# Side-chain swaps in a minibinder against a plant disease resistance protein

The target is a disease resistance protein from the Solanoideae, a subfamily of the nightshades, and the sequence used here may represent a single domain.

Target: MMVLLDSRLTEDPMPILGMLTNLRNLKFFRAYEGKEITCSDNSFSQLEILRLDCLENLERWHLATSAMPHIKGFAIHRCPKLKEIPERMKEVKITPFR

The site lies at the beginning of this chain, where a strand, a short helix and their adjoining loops present many hydrophobic side chains. The binder is a 92-residue miniprotein.

Starting design: PPKKYNKTGPGIKKKLIRVKAPDDDGNITNLTVYVQEDLEEKEVYMEVVDENGESLAIIEYSSDLNKDIVMPLLIMILKQLGPKVTMEIEEV

Co-folded model of the target and the binder:
């Protein structure tokens, strides 16, 4: 479990966080101010739940085919500039925000 | 201190990281990172707080996560304040 709140990072944290091999649940709230996040091949190997909230400038999400192989739940809120989520994420069950 | 930095007892470990962050103009901002580990719940709480008591970031994570990755994340957050950030650990 990891929750990152209000950091407003200008550098994409996903490459670092994707190396956490035992991370099952990740929540961002106002965590990143950039336009693009990249989830590389074989990253987030055990991630089951992802929550993205208030990523105001996010426009593009590159999700490698082999990333997040066990993803079971997804929630996204207040990401106004992201027009499309990756196609694979559209099939993931929507989880409630807290 | 932040409200969540309030646990006590034998299974609670607390420390402070004193941070000095010079900006582009050479002005130094002093910050404190409050670190509280709960050994029973296996949780770590970290909060970056400025001189005025305002919260700049919160990281909460399970203590079984790889520390070699969590520290680079903290450093990424602190480098937003300037490239010459220095840190000093203070045991509580």
């Amino acid at each position: 479990m990891m929750v990152l709140l209000d950091s407003r990072l200008t550098e994409d944290p996903m490459p670092i966080l994707g190396m956490l091999t035992n991370l099952r649940n990740l929540k961002f709230f106002r965590a990143y101010e950039g336009k693009e996040i990249t989830c590389s091949d074989n990253s987030f190997s055990q991630l089951e739940i992802l929550r993205l909230d208030c990523l105001e400038n996010l426009e593009r999400w590159h999700l490698a085919t082999s990333a997040m192989p066990h993803i079971k739940g997804f929630a996204i809120h207040r990401c106004p500039k992201l027009k499309e989520i990756p196609e694979r994420m559209k099939e993931v069950k929507i989880t409630p925000f807290r | 201190p932040p409200k969540k930095y309030n646990k006590t007892g034998p299974g609670i470990k607390k420390k402070l990281i004193r941070v000095k962050a010079p900006d582009d103009d050479g002005n130094i901002t002093n910050l404190t990172v409050y670190v509280q580990e709960d050994l029973e719940e296996k949780e770590v709480y970290m909060e970056v707080v400025d001189e005025n008591g305002e919260s700049l970031a919160i990281i909460e994570y399970s203590s079984d996560l790889n520390k070699d990755i969590v520290m680079p994340l903290l450093i990424m957050i602190l480098k937003q304040l300037g490239p010459k950030v220095t840190m000093e650990i203070e045991e509580v």

All structures and outcomes here are computed rather than measured, with each swap judged by how a model rates the predicted interface.

In the starting design, the binder's fourth strand pairs with the target's first: binder Ile58, Glu60 and Ser62 form backbone hydrogen bonds with target Leu5, Val3 and Met1, respectively. The binder's next loop and its helix cover the neighboring surface. This design is the initial running best.

## Variant 1: L56K, L73W, Q80N

Binder Leu56, on the strand, grazes target Asp6 and Ser7. On the helix, Leu73 rests against target Met2, while Gln80 touches target Leu9 and hydrogen-bonds to the backbone of Ser7 and Thr10. The variant comes out far behind in the prediction. No reliable pose emerges, so contacts cannot show which swap is responsible.

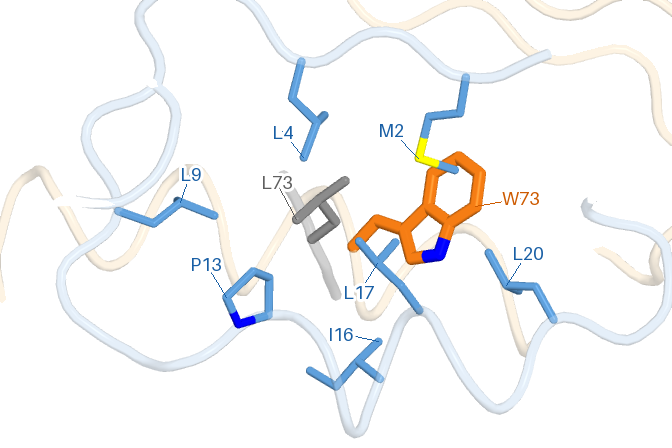
L73W is shown near target Met2, Leu4 and Ile16, with the old side chain gray, the new one orange and target residues blue. These views use one predicted model apiece and draw its polar contacts as dashes; the description keeps to bonds found in a majority of the models.

## Variant 2: I59L, S62T, D64S

On the binder's strand, Ile59 touches target Leu4 and Ser62 hydrogen-bonds to target Met1. In the loop, Asp64 makes a backbone hydrogen bond with target Asn22. These swaps are computed to be unfavorable. Leu59 adds contact with target Met2 and Ser64 keeps the loop's bond. Thr62 preserves strand pairing but trades serine's additional hydrogen bond for packing, which may contribute to the decline.

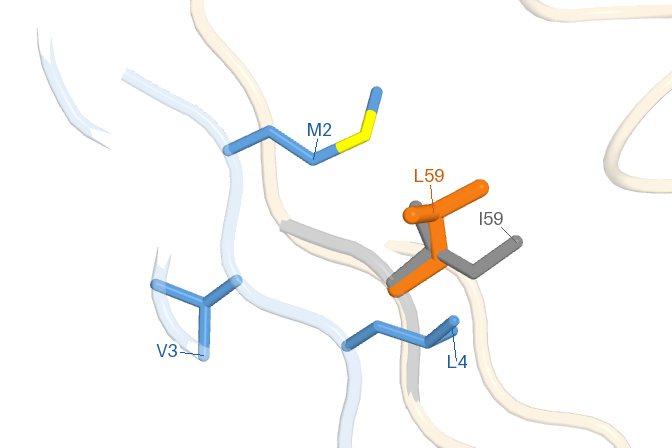
I59L is shown beside target Met2, Val3 and Leu4.

## Variant 3: A57G, I59M, L65P

Binder strand residues Ala57 and Ile59 meet target Ser7 and Leu4, respectively, and loop residue Leu65 nestles among target Met2, Asn22 and Leu23. The combination is predicted to be severely damaging, and the binder's placement becomes uncertain. Glycine can loosen a strand and proline restricts a loop, so either could disturb the backbone.

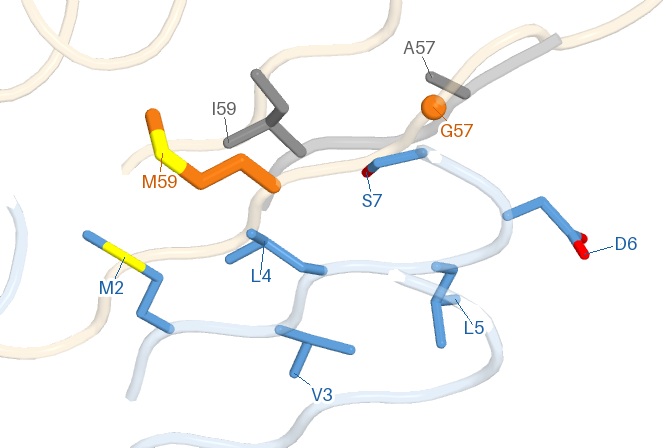
I59M and A57G appear alongside target Met2 through Ser7.

## Variant 4: L65Y, M76Y, I77T

Binder Leu65 contacts target Met2, Asn22 and Leu23. On the helix, Met76 spans target Leu9, Glu11, Pro13 and Ile16, and Ile77 meets target Ser7 and Leu9. The prediction puts this variant far behind, with no dependable pose. The tyrosines may crowd the interface, while threonine offers less hydrophobic surface than isoleucine.

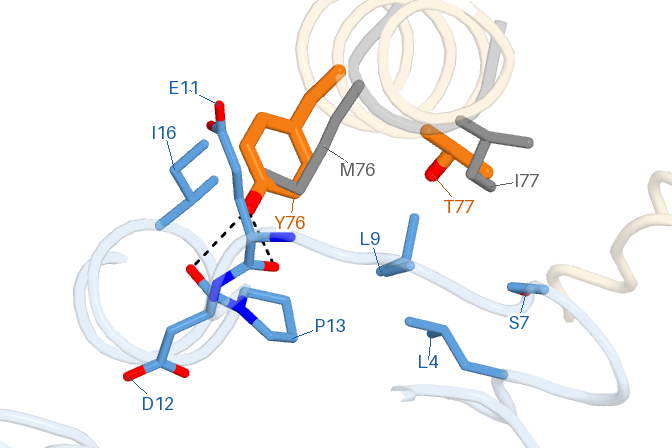
M76Y and I77T are drawn with target Ser7, Leu9, Pro13 and Ile16.

## Variant 5: L65E

This swap replaces only binder Leu65, the loop residue lying against target Met2, Asn22 and Leu23. It is predicted to be strongly deleterious, leaving no convincing arrangement of the two chains. The likely reason is that glutamate would have to shed water from its charge to sit between a methionine and a leucine.

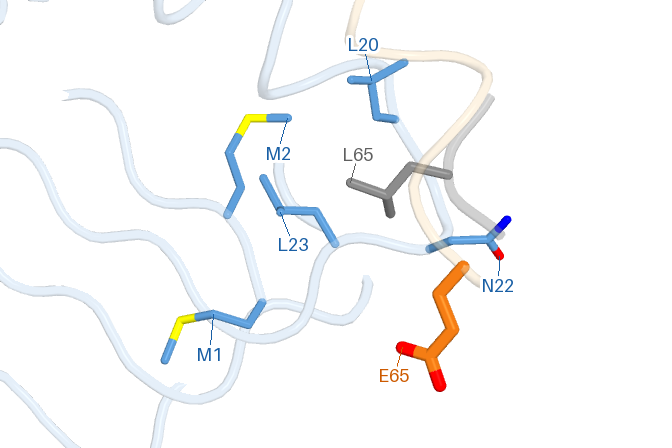
L65E is shown among target Met2, Leu20, Asn22 and Leu23.

## Variant 6: A57H, I58E, I69R

Binder Ala57 touches target Ser7, Ile58 pairs with and leans on target Leu5, and Ile69 covers target Ile16, Met19 and Leu20 from the helix. Together the swaps are computed to be highly unfavorable. There is no trustworthy pose to inspect, but placing charges at hydrophobic contacts is a plausible cause.

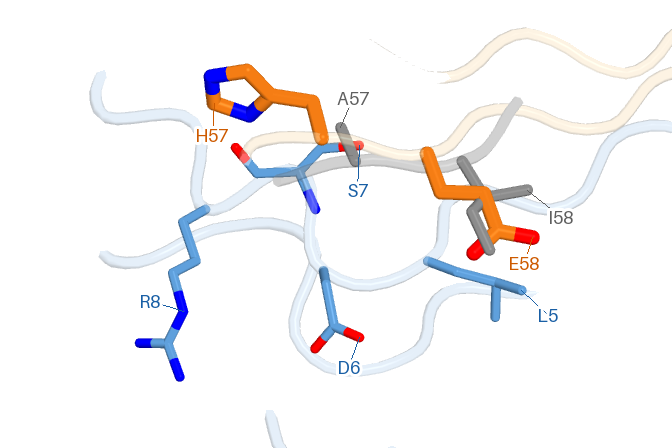
I58E and A57H appear beside target Leu5 through Arg8.

## Variant 7: L73W

Binder Leu73, the helix residue touching target Met2, now changes alone. The variant falls far behind in the prediction, and its docking is unresolved. Tryptophan is hydrophobic but probably too bulky for this space. This swap could account for variant 1, although that does not clear the other swaps made there.

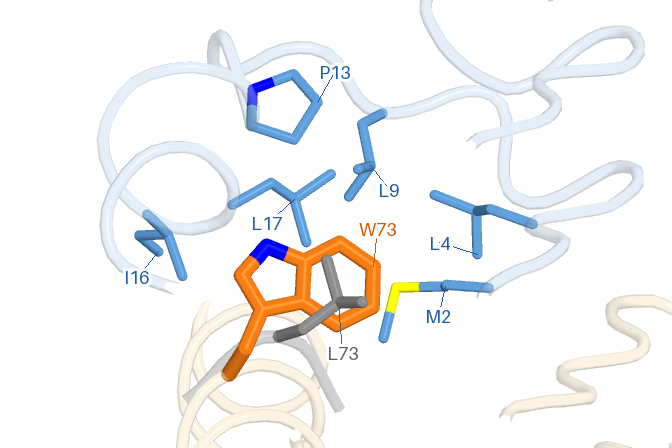
L73W is laid onto the earlier design's pose, near target Met2, Leu4, Pro13 and Leu17.

## Variant 8: Y61V, M76V, I77F

Binder Tyr61 lies against target Met2 from the strand, while Met76 and Ile77 share target Leu9 and its surroundings. The set is predicted to be very damaging and yields no clear binding geometry. The valines may be too short to reach their partners, and phenylalanine may fit poorly, but these effects cannot be separated.

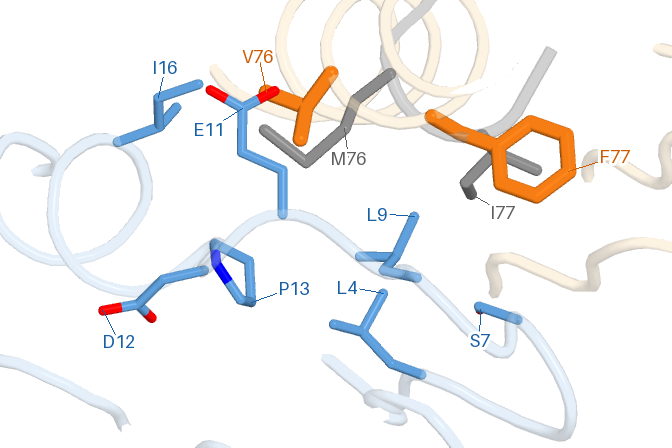
M76V and I77F are shown with target Ser7, Leu9, Pro13 and Ile16.

## Variant 9: L56Y, I77V, Q80H

Binder Leu56 skims target Asp6 and Ser7, Ile77 contacts target Ser7 and Leu9, and Gln80 bonds to the target loop's backbone. This variant trails by a wide margin in the prediction. Tyr56 remains peripheral, Val77 retains only target Leu9, and His80 merely brushes target Thr10. Binder Lys79 gains a salt bridge with target Glu11, apparently too little to offset the lost hydrogen bonds and packing.

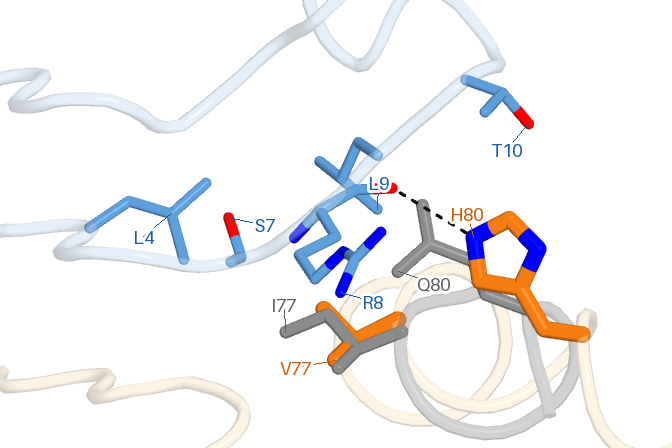
Q80H and I77V are drawn beside target Ser7 through Thr10.

## Variant 10: L73F

Phenylalanine replaces binder Leu73, whose partner is target Met2. The swap is predicted to be deleterious. The ring reaches target Met2, Leu4, Pro13 and Leu17, but binder Ile77 loses target Ser7. Given the larger penalty for tryptophan, this suggests that bulk here displaces the helix. Touching more residues need not mean fitting better.

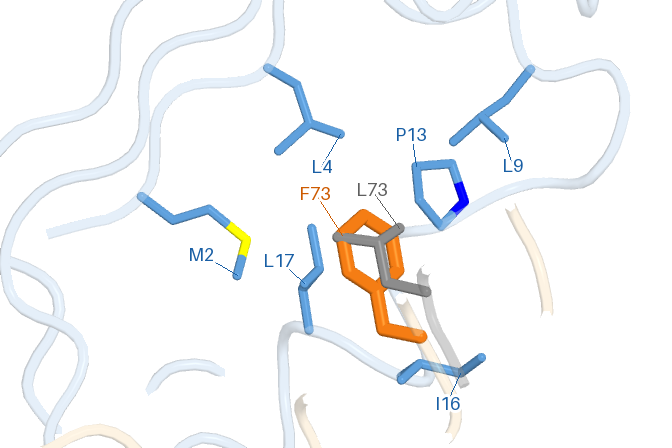
L73F appears among target Met2, Leu4, Pro13 and Leu17.

## Variant 11: A57Y, I69V, M76Y

Binder Ala57 sits against target Ser7, Ile69 against target Ile16, Met19 and Leu20, and Met76 against the patch around target Pro13. The result is computed to be strongly unfavorable, with no settled pose. M76Y also occurs in variant 4, which raises suspicion without isolating it.

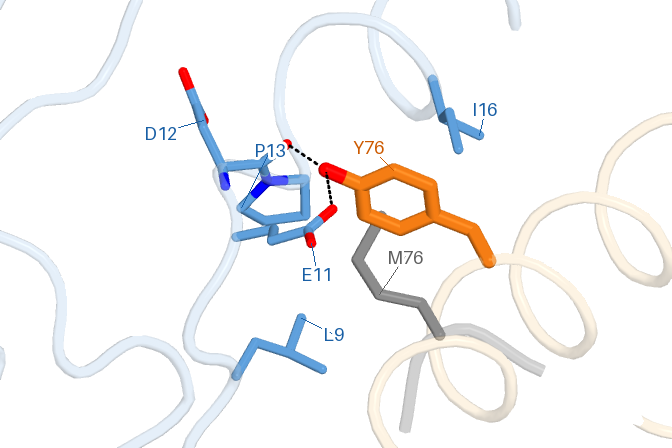
M76Y is shown near target Leu9, Glu11, Pro13 and Ile16.

## Variant 12: P72A

Binder Pro72 lies within the helix and touches target Ile16. The variant comes out far ahead in the prediction and becomes the running best, so P72A is carried forward. Ala72 keeps the same partner, and binder Leu73 now also reaches target Leu4. Proline lacks the amide hydrogen used in helical hydrogen bonds, so alanine probably allows a more regular, better-seated helix.

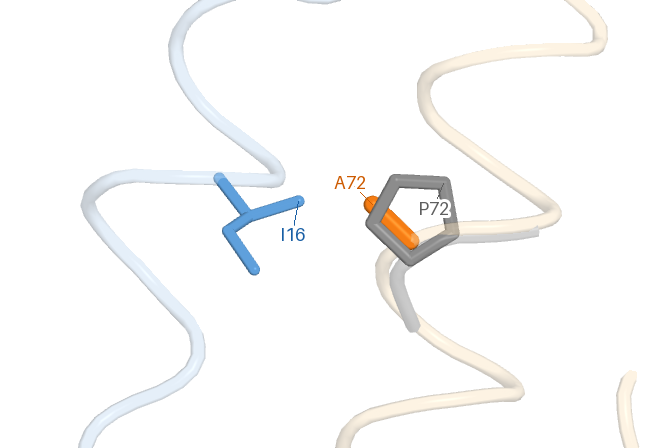
P72A is shown beside target Ile16.

## Variant 13: Q80Y

Binder Gln80 touches target Leu9 and hydrogen-bonds to the backbone of target Ser7 and Thr10. Relative to the new running best, tyrosine is computed to be unfavorable. Tyr80 finds no lasting contact, and binder Leu73 loses target Leu4. Glutamine's flexible amide seems to suit this loop in a way that a rigid ring does not.

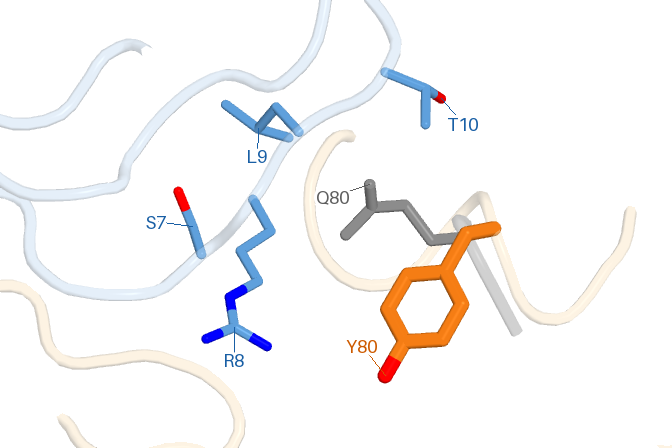
Q80Y is drawn with target Ser7 through Thr10.

## Variant 14: E60R, Y61R, M76Y

Binder Glu60 pairs with target Val3, Tyr61 contacts target Met2, and Met76 covers the patch around target Pro13. The swaps are predicted to be severely deleterious, and the binder cannot be placed reliably. Adjacent arginines may suit the hydrophobic target strand poorly, though M76Y again confounds the reading.

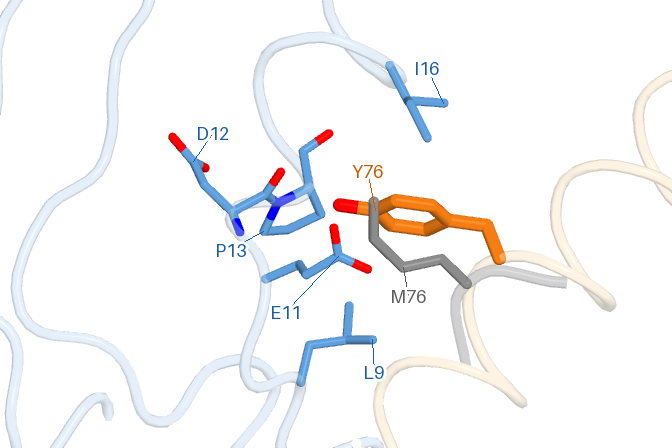
M76Y is laid onto the earlier design's pose, near target Leu9, Glu11, Pro13 and Ile16.

## Variant 15: E60M, D64L, I69L

Binder Glu60 and Asp64 make backbone hydrogen bonds with target Val3 and Asn22, respectively, while Ile69 covers target Ile16, Met19 and Leu20. The combination is predicted to be neutral, and the running best stays unchanged. Both bonds survive, as backbone bonds often do when side chains change. Met60 adds packing against target Val3, perhaps balancing two losses: Leu69 no longer reaches target Ile16, and binder Ser62 drops its additional bond to target Met1.

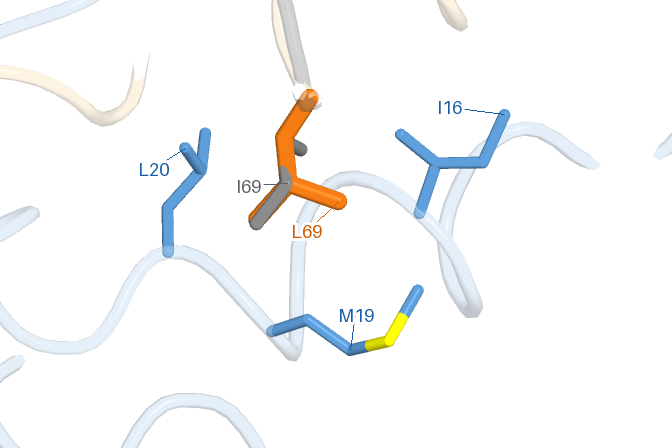
I69L appears beside target Ile16, Met19 and Leu20.

## Variant 16: E40D, M76Q, L81Y

Binder Glu40, in a loop, and Leu81, in the helix, have no consistent target partners, whereas Met76 touches target Leu9, Glu11, Pro13 and Ile16. The variant is predicted to be beneficial, and all three swaps join the running best.

Gln76 stays against target Leu9 and Ile16 and adds a hydrogen bond to the backbone of target Glu11. Binder Val70 gains target Met2, while Ile59 and Leu73 lose target Leu4. The new bond is an appealing explanation, but the other swaps could act through the binder's fold, so none earns sole credit.

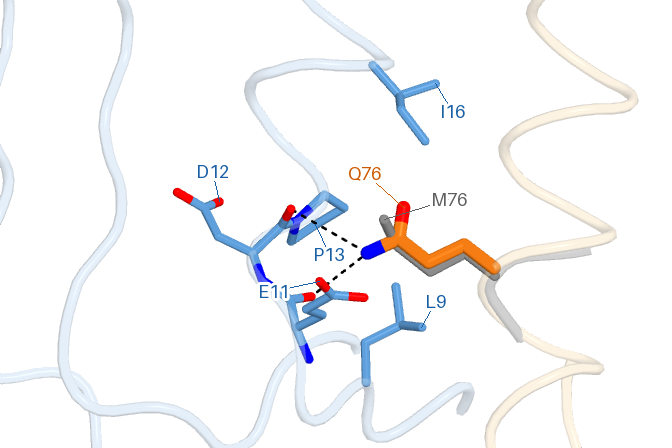
M76Q is shown with target Leu9, Glu11, Pro13 and Ile16.

## The resulting design: E40D, P72A, M76Q, L81Y

Variant 16 is the overall best, far ahead of the starting design in the prediction.

Final design: PPKKYNKTGPGIKKKLIRVKAPDDDGNITNLTVYVQEDLDEKEVYMEVVDENGESLAIIEYSSDLNKDIVMALLIQILKQYGPKVTMEIEEV

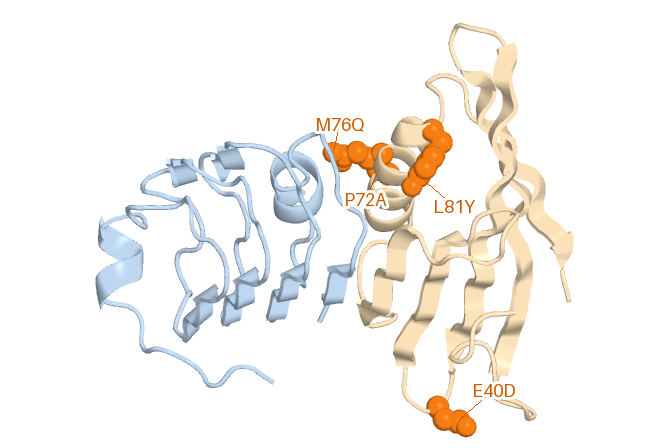
The whole final complex shows the target in pale blue and the binder in pale orange, with side chains that differ from the start as orange spheres.

## What this target wants from a binder

The predictions favor a strand that pairs with target Met1, Val3 and Leu5 through binder positions 62, 60 and 58. Positions 60 and 64 work mainly through backbone bonds and appear to accept quite different side chains.

Beside that strand, they favor moderately sized hydrophobic residues on the binder: Leu65 and Leu73 join Tyr61 around target Met2, isoleucine or perhaps leucine at 69 covers target Met19 and Leu20, and Ile77 meets target Leu9. Alanine is strongly preferred to proline at helix position 72. Toward the target's Ser7 to Glu11 loop, the favored design uses Gln76 and Gln80 to combine packing with hydrogen bonds to the backbone, with the more direct evidence supporting Gln80.

The single swaps argue against a negative charge at binder position 65, proline at 72, aromatic bulk at 73 and tyrosine at 80. Tyrosine at 76 and charges at 58, 61 or 69 also warrant caution, although their predicted costs appear only in combination with other swaps.